The starting design was an antibody Fv set against a DUF1843 domain-containing protein, with its light chain and CDR-H3 on the target's helices and CDR-H2 on a loop between them. Every structure and every change in binding described here was predicted, and none was measured.

Target sequence: MENESTLEHETTLEHALDVAKANHKQAQKLLEQAIAANASGDVTDQRVEQLRGLLTVATEDLQRVMREQ

Starting design: VH: QVQLQQSGPRLVRPSQTLSLTCAISGDSVSSSDIYWSWIRQSPSRGLEWLGRTYKSSGWKNDYAVSVKSRITVNPDTSRNQFTLQLNSVTPEDTALYYCARESAESSGDLLNYFDYWGQGTLVTVSS VL: QSALTQPASVSGSPGQSITISCTGTSSDVLFLNLVNWYQQHPDKAPKVLLYEASKRPSGVSSRFSGSKSGNTASLTISGLQAEDQADYHCSSETRNDNWVFGGGTKLTVL

The two are predicted to dock like this:
């Protein structure tokens, strides 16, 4: 039987992956909504650029977590 | 040097409207990429963000869900100020009210913060 | 109940390091662990110490540092001084473009 340290490690990585995926999906959704709102003048250009930056961070985090699997 | 000066009554009766004003010096209420907020503080609830106004293509507002049905935040460009109106107040609205400027430290930052605050106005809602 | 949870109080002696935590209680809060930290002395408005979890505005001492892991952000104060006795608040922007604050932490310097 695999030792419990190996099993706990795998479970921790699955949780981290779930969190990273959720953050990435949320960042995509927020950016898409902001781009649409910006076209109608409801959201500033600066806010759109902030959300692009947030999506970049979420993407890098997801890629890092996936490599650790 | 940005300064925010608050004014308004300190005692409001239940069911009335709480009205506060925040006068701005060293910046413009219509400055791009700047948001103008009201935040209150009470012993039982801590700091609570209430809402903001800002200039995009036109004037826009965001309000906290807890007060959205009762709050209005308006700019006044001719006086370079912004106001809070909170309708139908109860004793639970008793708090220290702050106005605050919300801005980014530099371009490329991912998150704004409240960099300048008014002096605070303690508003009591009581019979 | 705040959507960001902080300990109600912490204490330390001059010269020690202390850490204050800020934990999100739902997936709508603490997005990417991006938290701002504010210091508030009695009868004063809050003053920003850190933004984006770990960045310091100009004029803030390097004794204040921040970190994040999982759904928790942390403020660390090193070389504790009497002047650090204050309330400390974390804040984050929610998915609905609202701001939320933690309940606050009272730091006592003994």

Antibody residues carry the prefix H: or L: for the heavy or light chain and are numbered sequentially along each; target residues have no prefix. At the target's loop, H:S56 and H:S57 hydrogen-bonded to the backbone of G41, and H:K60 formed a salt bridge with D42. In CDR-H3, H:N112 hydrogen-bonded to Q50, while H:L110 lay against G53 and L54. L:F31 and L:L32 covered a patch including N23 and L54, and both L:E93 and L:D97 paired with R47.

Round 1 made the CDR-H3 mutation H:N112T, and computed binding went down sharply. The asparagine had hydrogen-bonded to Q50, whereas the threonine variant could not be placed reliably on the target. A shorter, branched side chain may be unable to stand in for the amide.

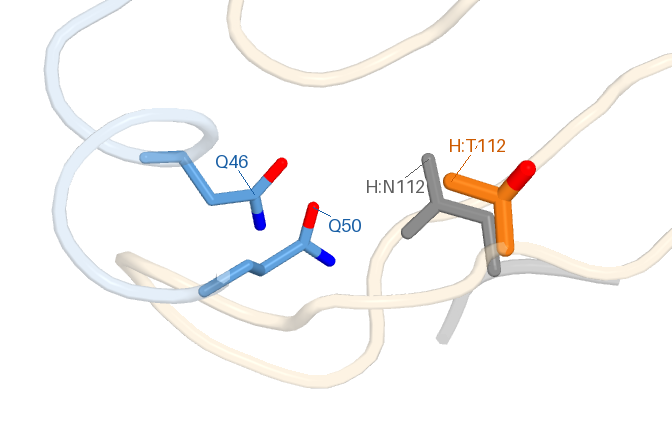
H:N112T near Q46 and Q50, overlaid on the earlier pose, with the old side chain gray, the new one orange and target residues blue. Here and below, any dashes link polar atoms that lie close in one sampled model; the text goes by what most predictions agree on, which may be fewer bonds.

Round 2 combined H:G58R in CDR-H2 with H:D109S in CDR-H3 and came out ahead in the prediction. The glycine had only grazed G41, but arginine formed a salt bridge with D42. Position H:109 stayed at the fringe of Q50. The new charge pair is the likelier cause, although neither mutation was tried alone. Both passed into the running best.

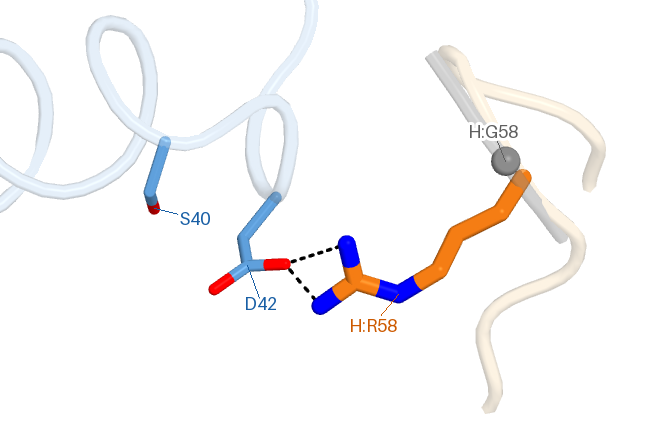
H:G58R with target residues S40 and D42.

In round 3, H:S56L and H:N112D made the modelled interface deteriorate. Leucine exchanged the serine's hydrogen bond to G41 for packing along D42, V43 and T44, while aspartate kept a bond to Q50. The cost could lie in the extra bulk at the loop or in the new negative charge.

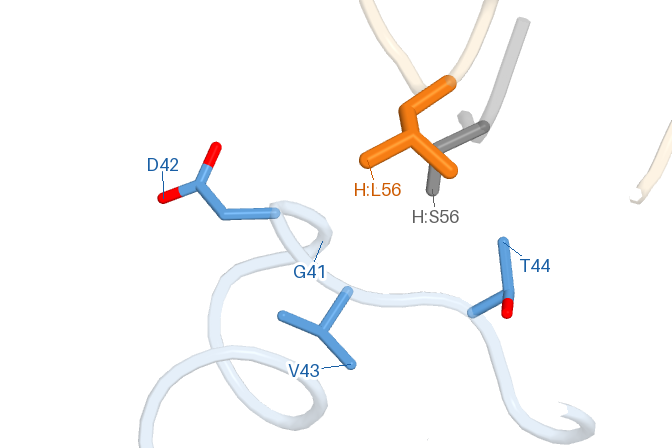
H:S56L beside the target loop from G41 to T44.

Round 4 paired H:N112W with L:L34F in CDR-L1 and fell far behind in the prediction. The original residues had bonded to Q50 and brushed L54, respectively, and no reliable binding geometry emerged for their replacements. Round 1 casts suspicion on the loss of asparagine, here to a much larger ring system.

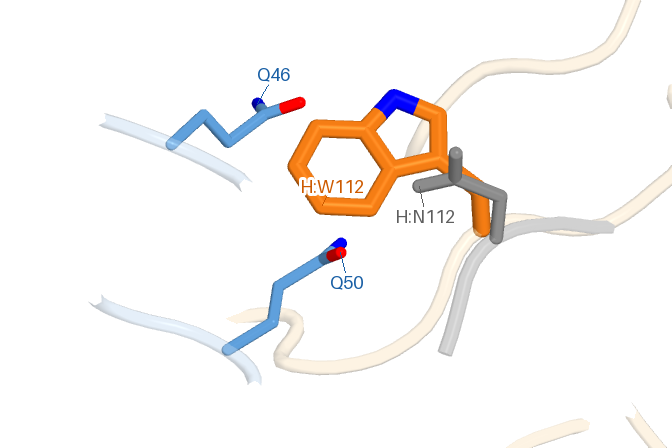
H:N112W superimposed on the earlier pose, near Q46 and Q50.

Round 5 introduced H:S56A and, in CDR-L3, L:R95D, and computed binding went up. Alanine gave up the serine's bond to G41 and settled against D42, V43 and T44. H:S57 also lost a bond to G41, but the backbone of H:R58 gained one. At L:95, aspartate retained the arginine's contact with L30 but not with Q26. Either a closer fit at the loop or the charge reversal may have helped, and both mutations were kept.

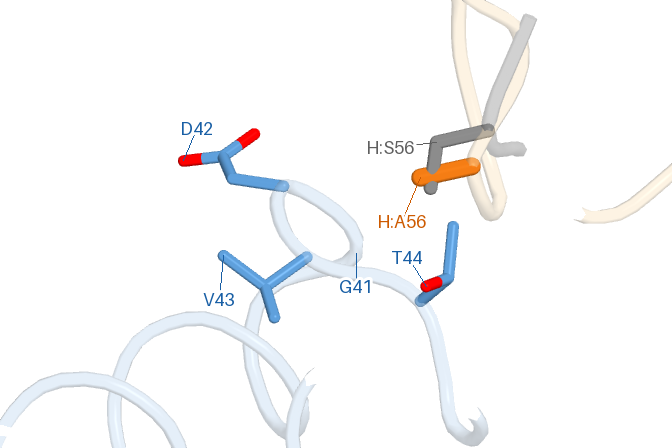
H:S56A with G41, D42, V43 and T44 of the target.

The mutations of round 6, H:A56V and H:N112H, were expected to reduce affinity greatly. Valine touched the same loop residues as alanine, but histidine lost the hydrogen bond to Q50. Bonds from H:Y54 and H:R58 to the loop backbone also disappeared, and new ones from H:D33 and H:S57 evidently did not compensate.

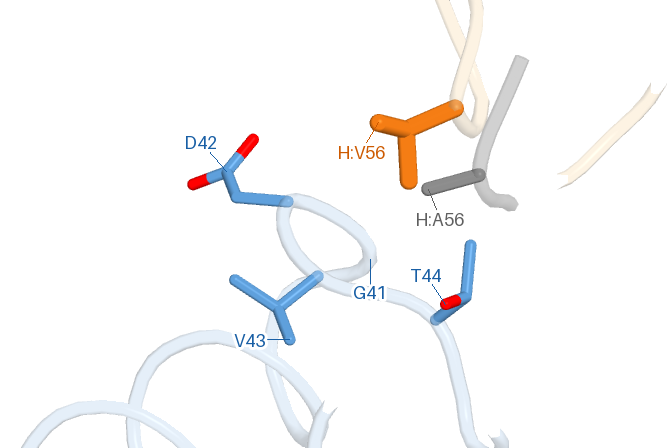
H:A56V next to target residues G41 through T44.

Round 7 changed two CDR-L1 neighbours, L:V29M and L:L30Y, and computed binding stayed about level. Neither old side chain had a stable contact, and both new ones merely skimmed Q26. Added bulk at this edge appeared to offer little, and the running best stood.

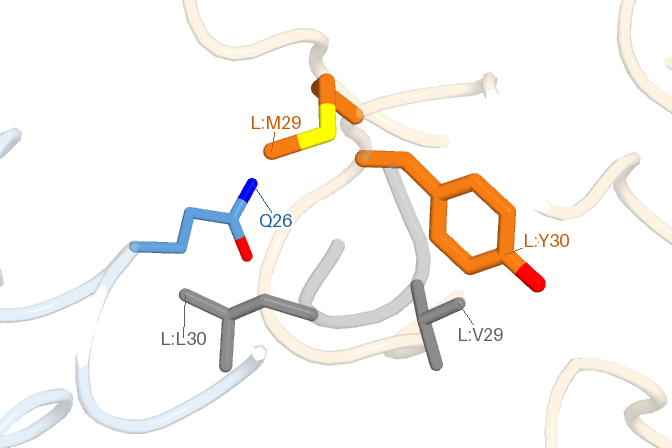
L:V29M and L:L30Y near Q26, with the old binder overlaid on the new pose.

With H:Y35T in CDR-H1 and L:F31L in CDR-L1, round 8 came out roughly even in the prediction. Threonine lost the tyrosine's light contact with T44 and R47, while leucine preserved the phenylalanine's packing on L54 and also reached the target's L30. The mutations may have been neutral or may have offset each other; neither was retained.

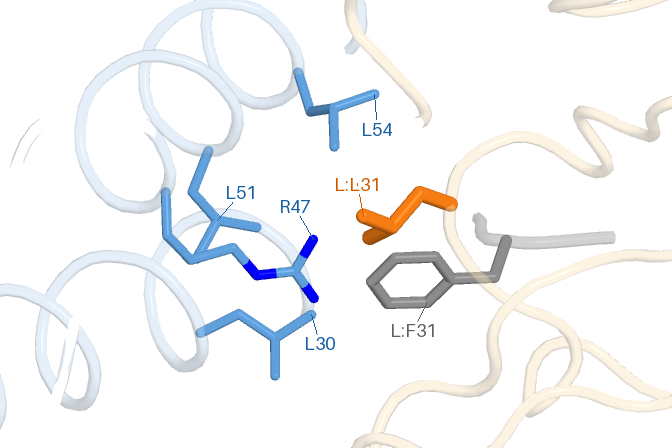
L:F31L among target residues L30, R47, L51 and L54.

Round 9 tried H:Y35F alone, and the modelled interface deteriorated. The marginal contacts with T44 and R47 faded, H:Y54 lost its bond to the D42 backbone, and H:A56 drew away from T44. The tyrosine hydroxyl may help seat the heavy chain on the loop, although round 8 showed that tyrosine could be replaced in another combination.

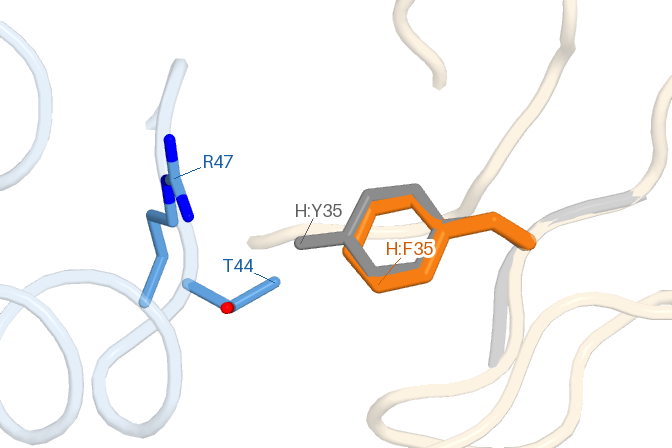
H:Y35F with T44 and R47 of the target.

In round 10, H:A104S in CDR-H3 accompanied L:L34F, and computed binding went down. Both positions had been only loosely in touch with the target. Serine now hydrogen-bonded to Q46, and phenylalanine rested on L54. These apparent gains do not explain the result.

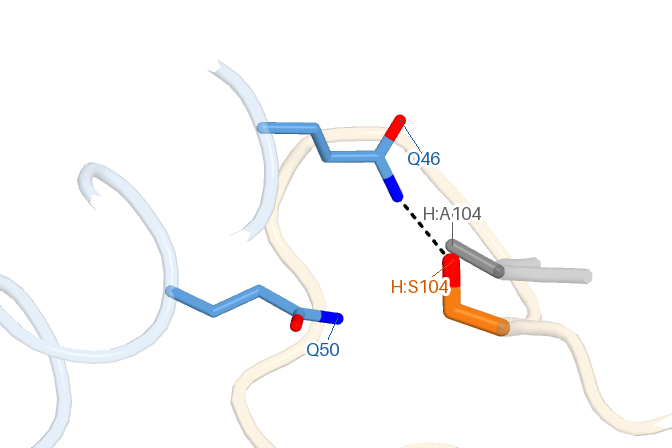
H:A104S beside target residues Q46 and Q50.

Round 11, with H:D33G in CDR-H1 and H:N112Y, came out far behind in the prediction. Glycine surrendered most of the aspartate's contact with Q46, and tyrosine leaned on Q50 without the asparagine's hydrogen bond. H:Y54 lost its bond to D42, while others formed to T44, Q46 and Q50. Ring packing seemed a poor substitute for the amide, though the glycine may share the blame.

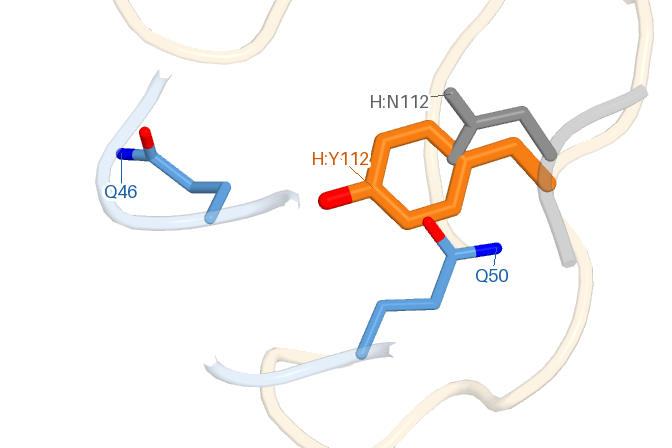
H:N112Y with Q46 and Q50 of the target.

The single mutation of round 12, L:D95L, left predicted affinity essentially unchanged and was not adopted. Leucine kept the contact with L30 and added Q26, as H:A56 slipped off T44. A negative charge at L:95 therefore seemed dispensable in this setting.

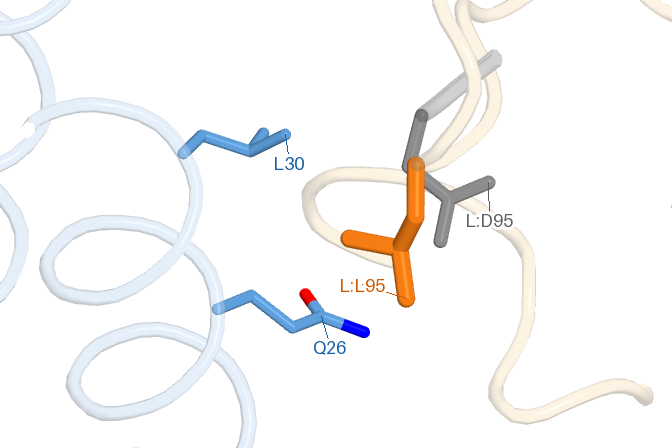
L:D95L near target residues Q26 and L30.

Round 13 joined the reversion H:R58G to H:A104L, and the modelled interface deteriorated severely. Glycine lost both the salt bridge to D42 and the backbone bond to G41, and H:A56 separated from D42 and T44. Leucine made firmer contact with Q46 than alanine had. Read alongside round 2, this suggests that H:R58 secures the loop, although a penalty from leucine cannot be excluded.

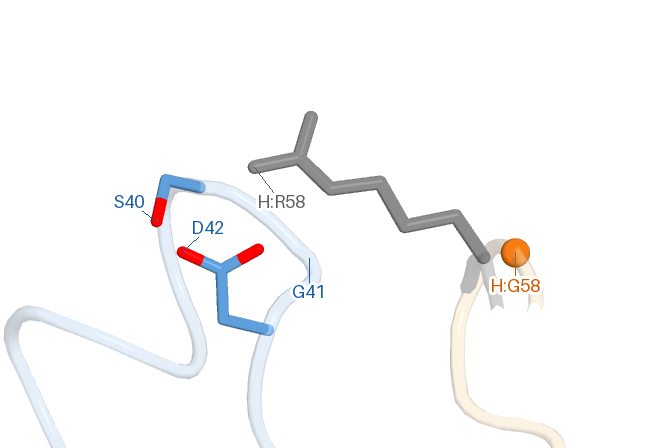
H:R58G beside S40, G41 and D42.

H:D33Q and H:L110S, in round 14, were expected to reduce affinity. Glutamine added a hydrogen bond to the existing contact with Q46. Serine bonded to Q50 through its backbone but gave up the leucine's packing on G53 and L54, and several CDR-H2 contacts with the loop lapsed. Uncovering that nonpolar stretch of helix plausibly cost more than the new polar contacts returned.

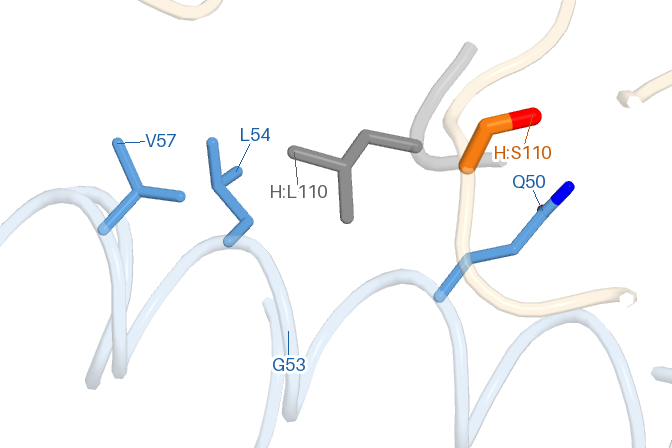
H:L110S with target residues Q50, G53, L54 and V57.

Round 15 tested L:V29K, and computed binding hardly moved. Where valine had no lasting contact, lysine hydrogen-bonded to Q26, but through its backbone, so the new charge had no evident partner. The running best kept its valine.

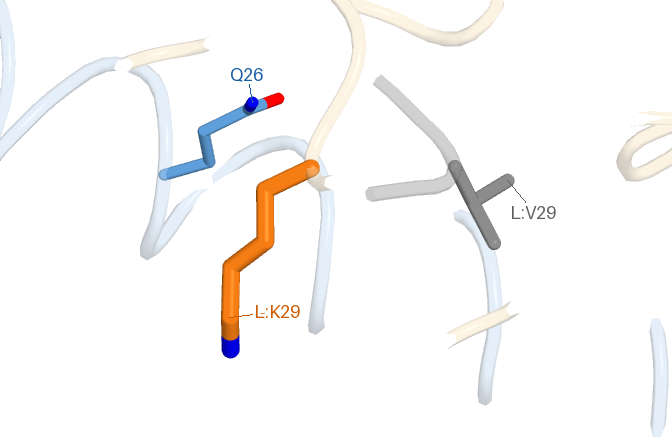
L:V29K near Q26, with the old binder superimposed on the new pose.

In round 16, H:A56Y came out behind in the prediction. Tyrosine still lay along the loop and reached further than alanine, bonding to N38 and D45. However, the backbone bonds from H:S57 and H:R58 to G41 were lost, as was the salt bridge between L:D97 and R47. The large ring probably displaced its neighbours from a better arrangement.

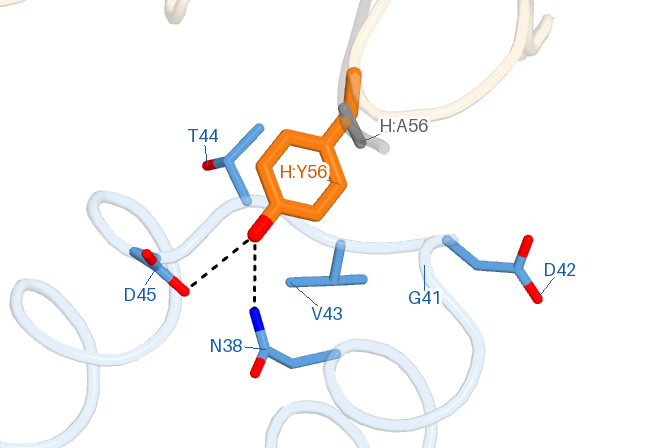
H:A56Y with N38 and the target segment from G41 to D45.

Round 17 made two CDR-H2 mutations, H:Y54N and H:R58H, and predicted affinity held about steady. Asparagine lost the tyrosine's bond to the D42 backbone. Histidine kept the backbone bond to G41 and replaced the salt bridge with a hydrogen bond to D42, while H:D33 engaged T44. A polar partner for D42 may thus suffice at H:58. The pair was not carried forward.

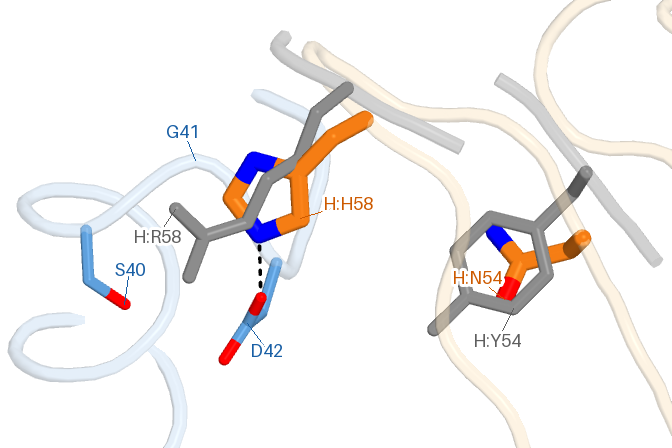
H:Y54N and H:R58H near S40, G41 and D42.

Round 18 placed L:E93I in CDR-L3, and the modelled interface improved. Glutamate had formed a salt bridge with R47, whereas isoleucine only brushed the target's L30 and L54. H:D33 gained packing and a hydrogen bond at T44, though H:A56 left T44, L:D95 left L30, and H:R52 came close to the similarly charged R47. These mixed changes give no clear explanation, but a nonpolar side chain may suit the space near the leucines better than a carboxylate, which is costly to strip of water. The mutation was kept.

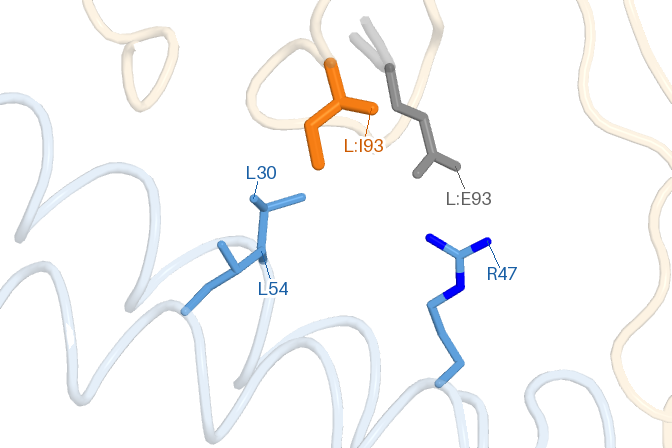
L:E93I among target residues L30, R47 and L54.

That variant was the best of the series. It carried H:S56A, H:G58R, H:D109S, L:E93I and L:R95D, had a confidently modelled interface, and came out far ahead of the start in the prediction.

Final design: VH: QVQLQQSGPRLVRPSQTLSLTCAISGDSVSSSDIYWSWIRQSPSRGLEWLGRTYKASRWKNDYAVSVKSRITVNPDTSRNQFTLQLNSVTPEDTALYYCARESAESSGSLLNYFDYWGQGTLVTVSS VL: QSALTQPASVSGSPGQSITISCTGTSSDVLFLNLVNWYQQHPDKAPKVLLYEASKRPSGVSSRFSGSKSGNTASLTISGLQAEDQADYHCSSITDNDNWVFGGGTKLTVL

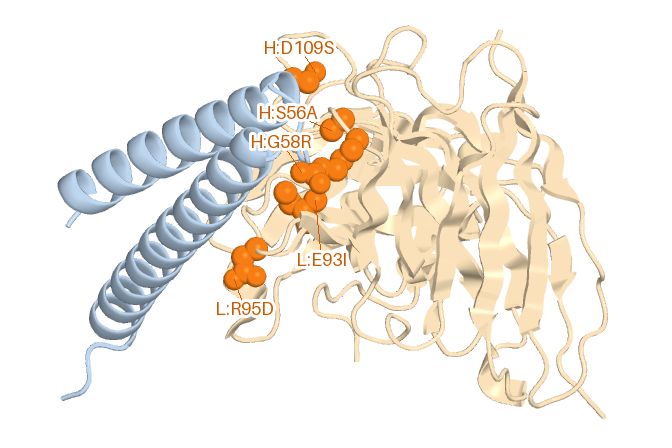
The whole final complex, with the target pale blue, the binder pale orange and side chains that differ from the start as orange spheres.

The predictions favor a binder that holds both the loop from G41 to T44 and the helix that follows it. At the loop, they favor backbone bonds from H:57 and H:58 to G41, a small residue such as alanine at H:56, and a side chain at H:58 that can engage D42, such as arginine or possibly histidine. Tyrosine is preferred to phenylalanine at nearby H:35. On the helix, they favor asparagine at H:112 facing Q50, since every variant that replaced it fell behind, and probably leucine at H:110 over G53 and L54.

In the light chain, isoleucine is preferred to glutamate at L:93, with L:D97 left to pair with R47, while L:29, L:30 and L:95 appear tolerant. The predictions argue against a large ring at H:56, glycine at H:58, and adding contacts at the expense of the backbone bonds to G41.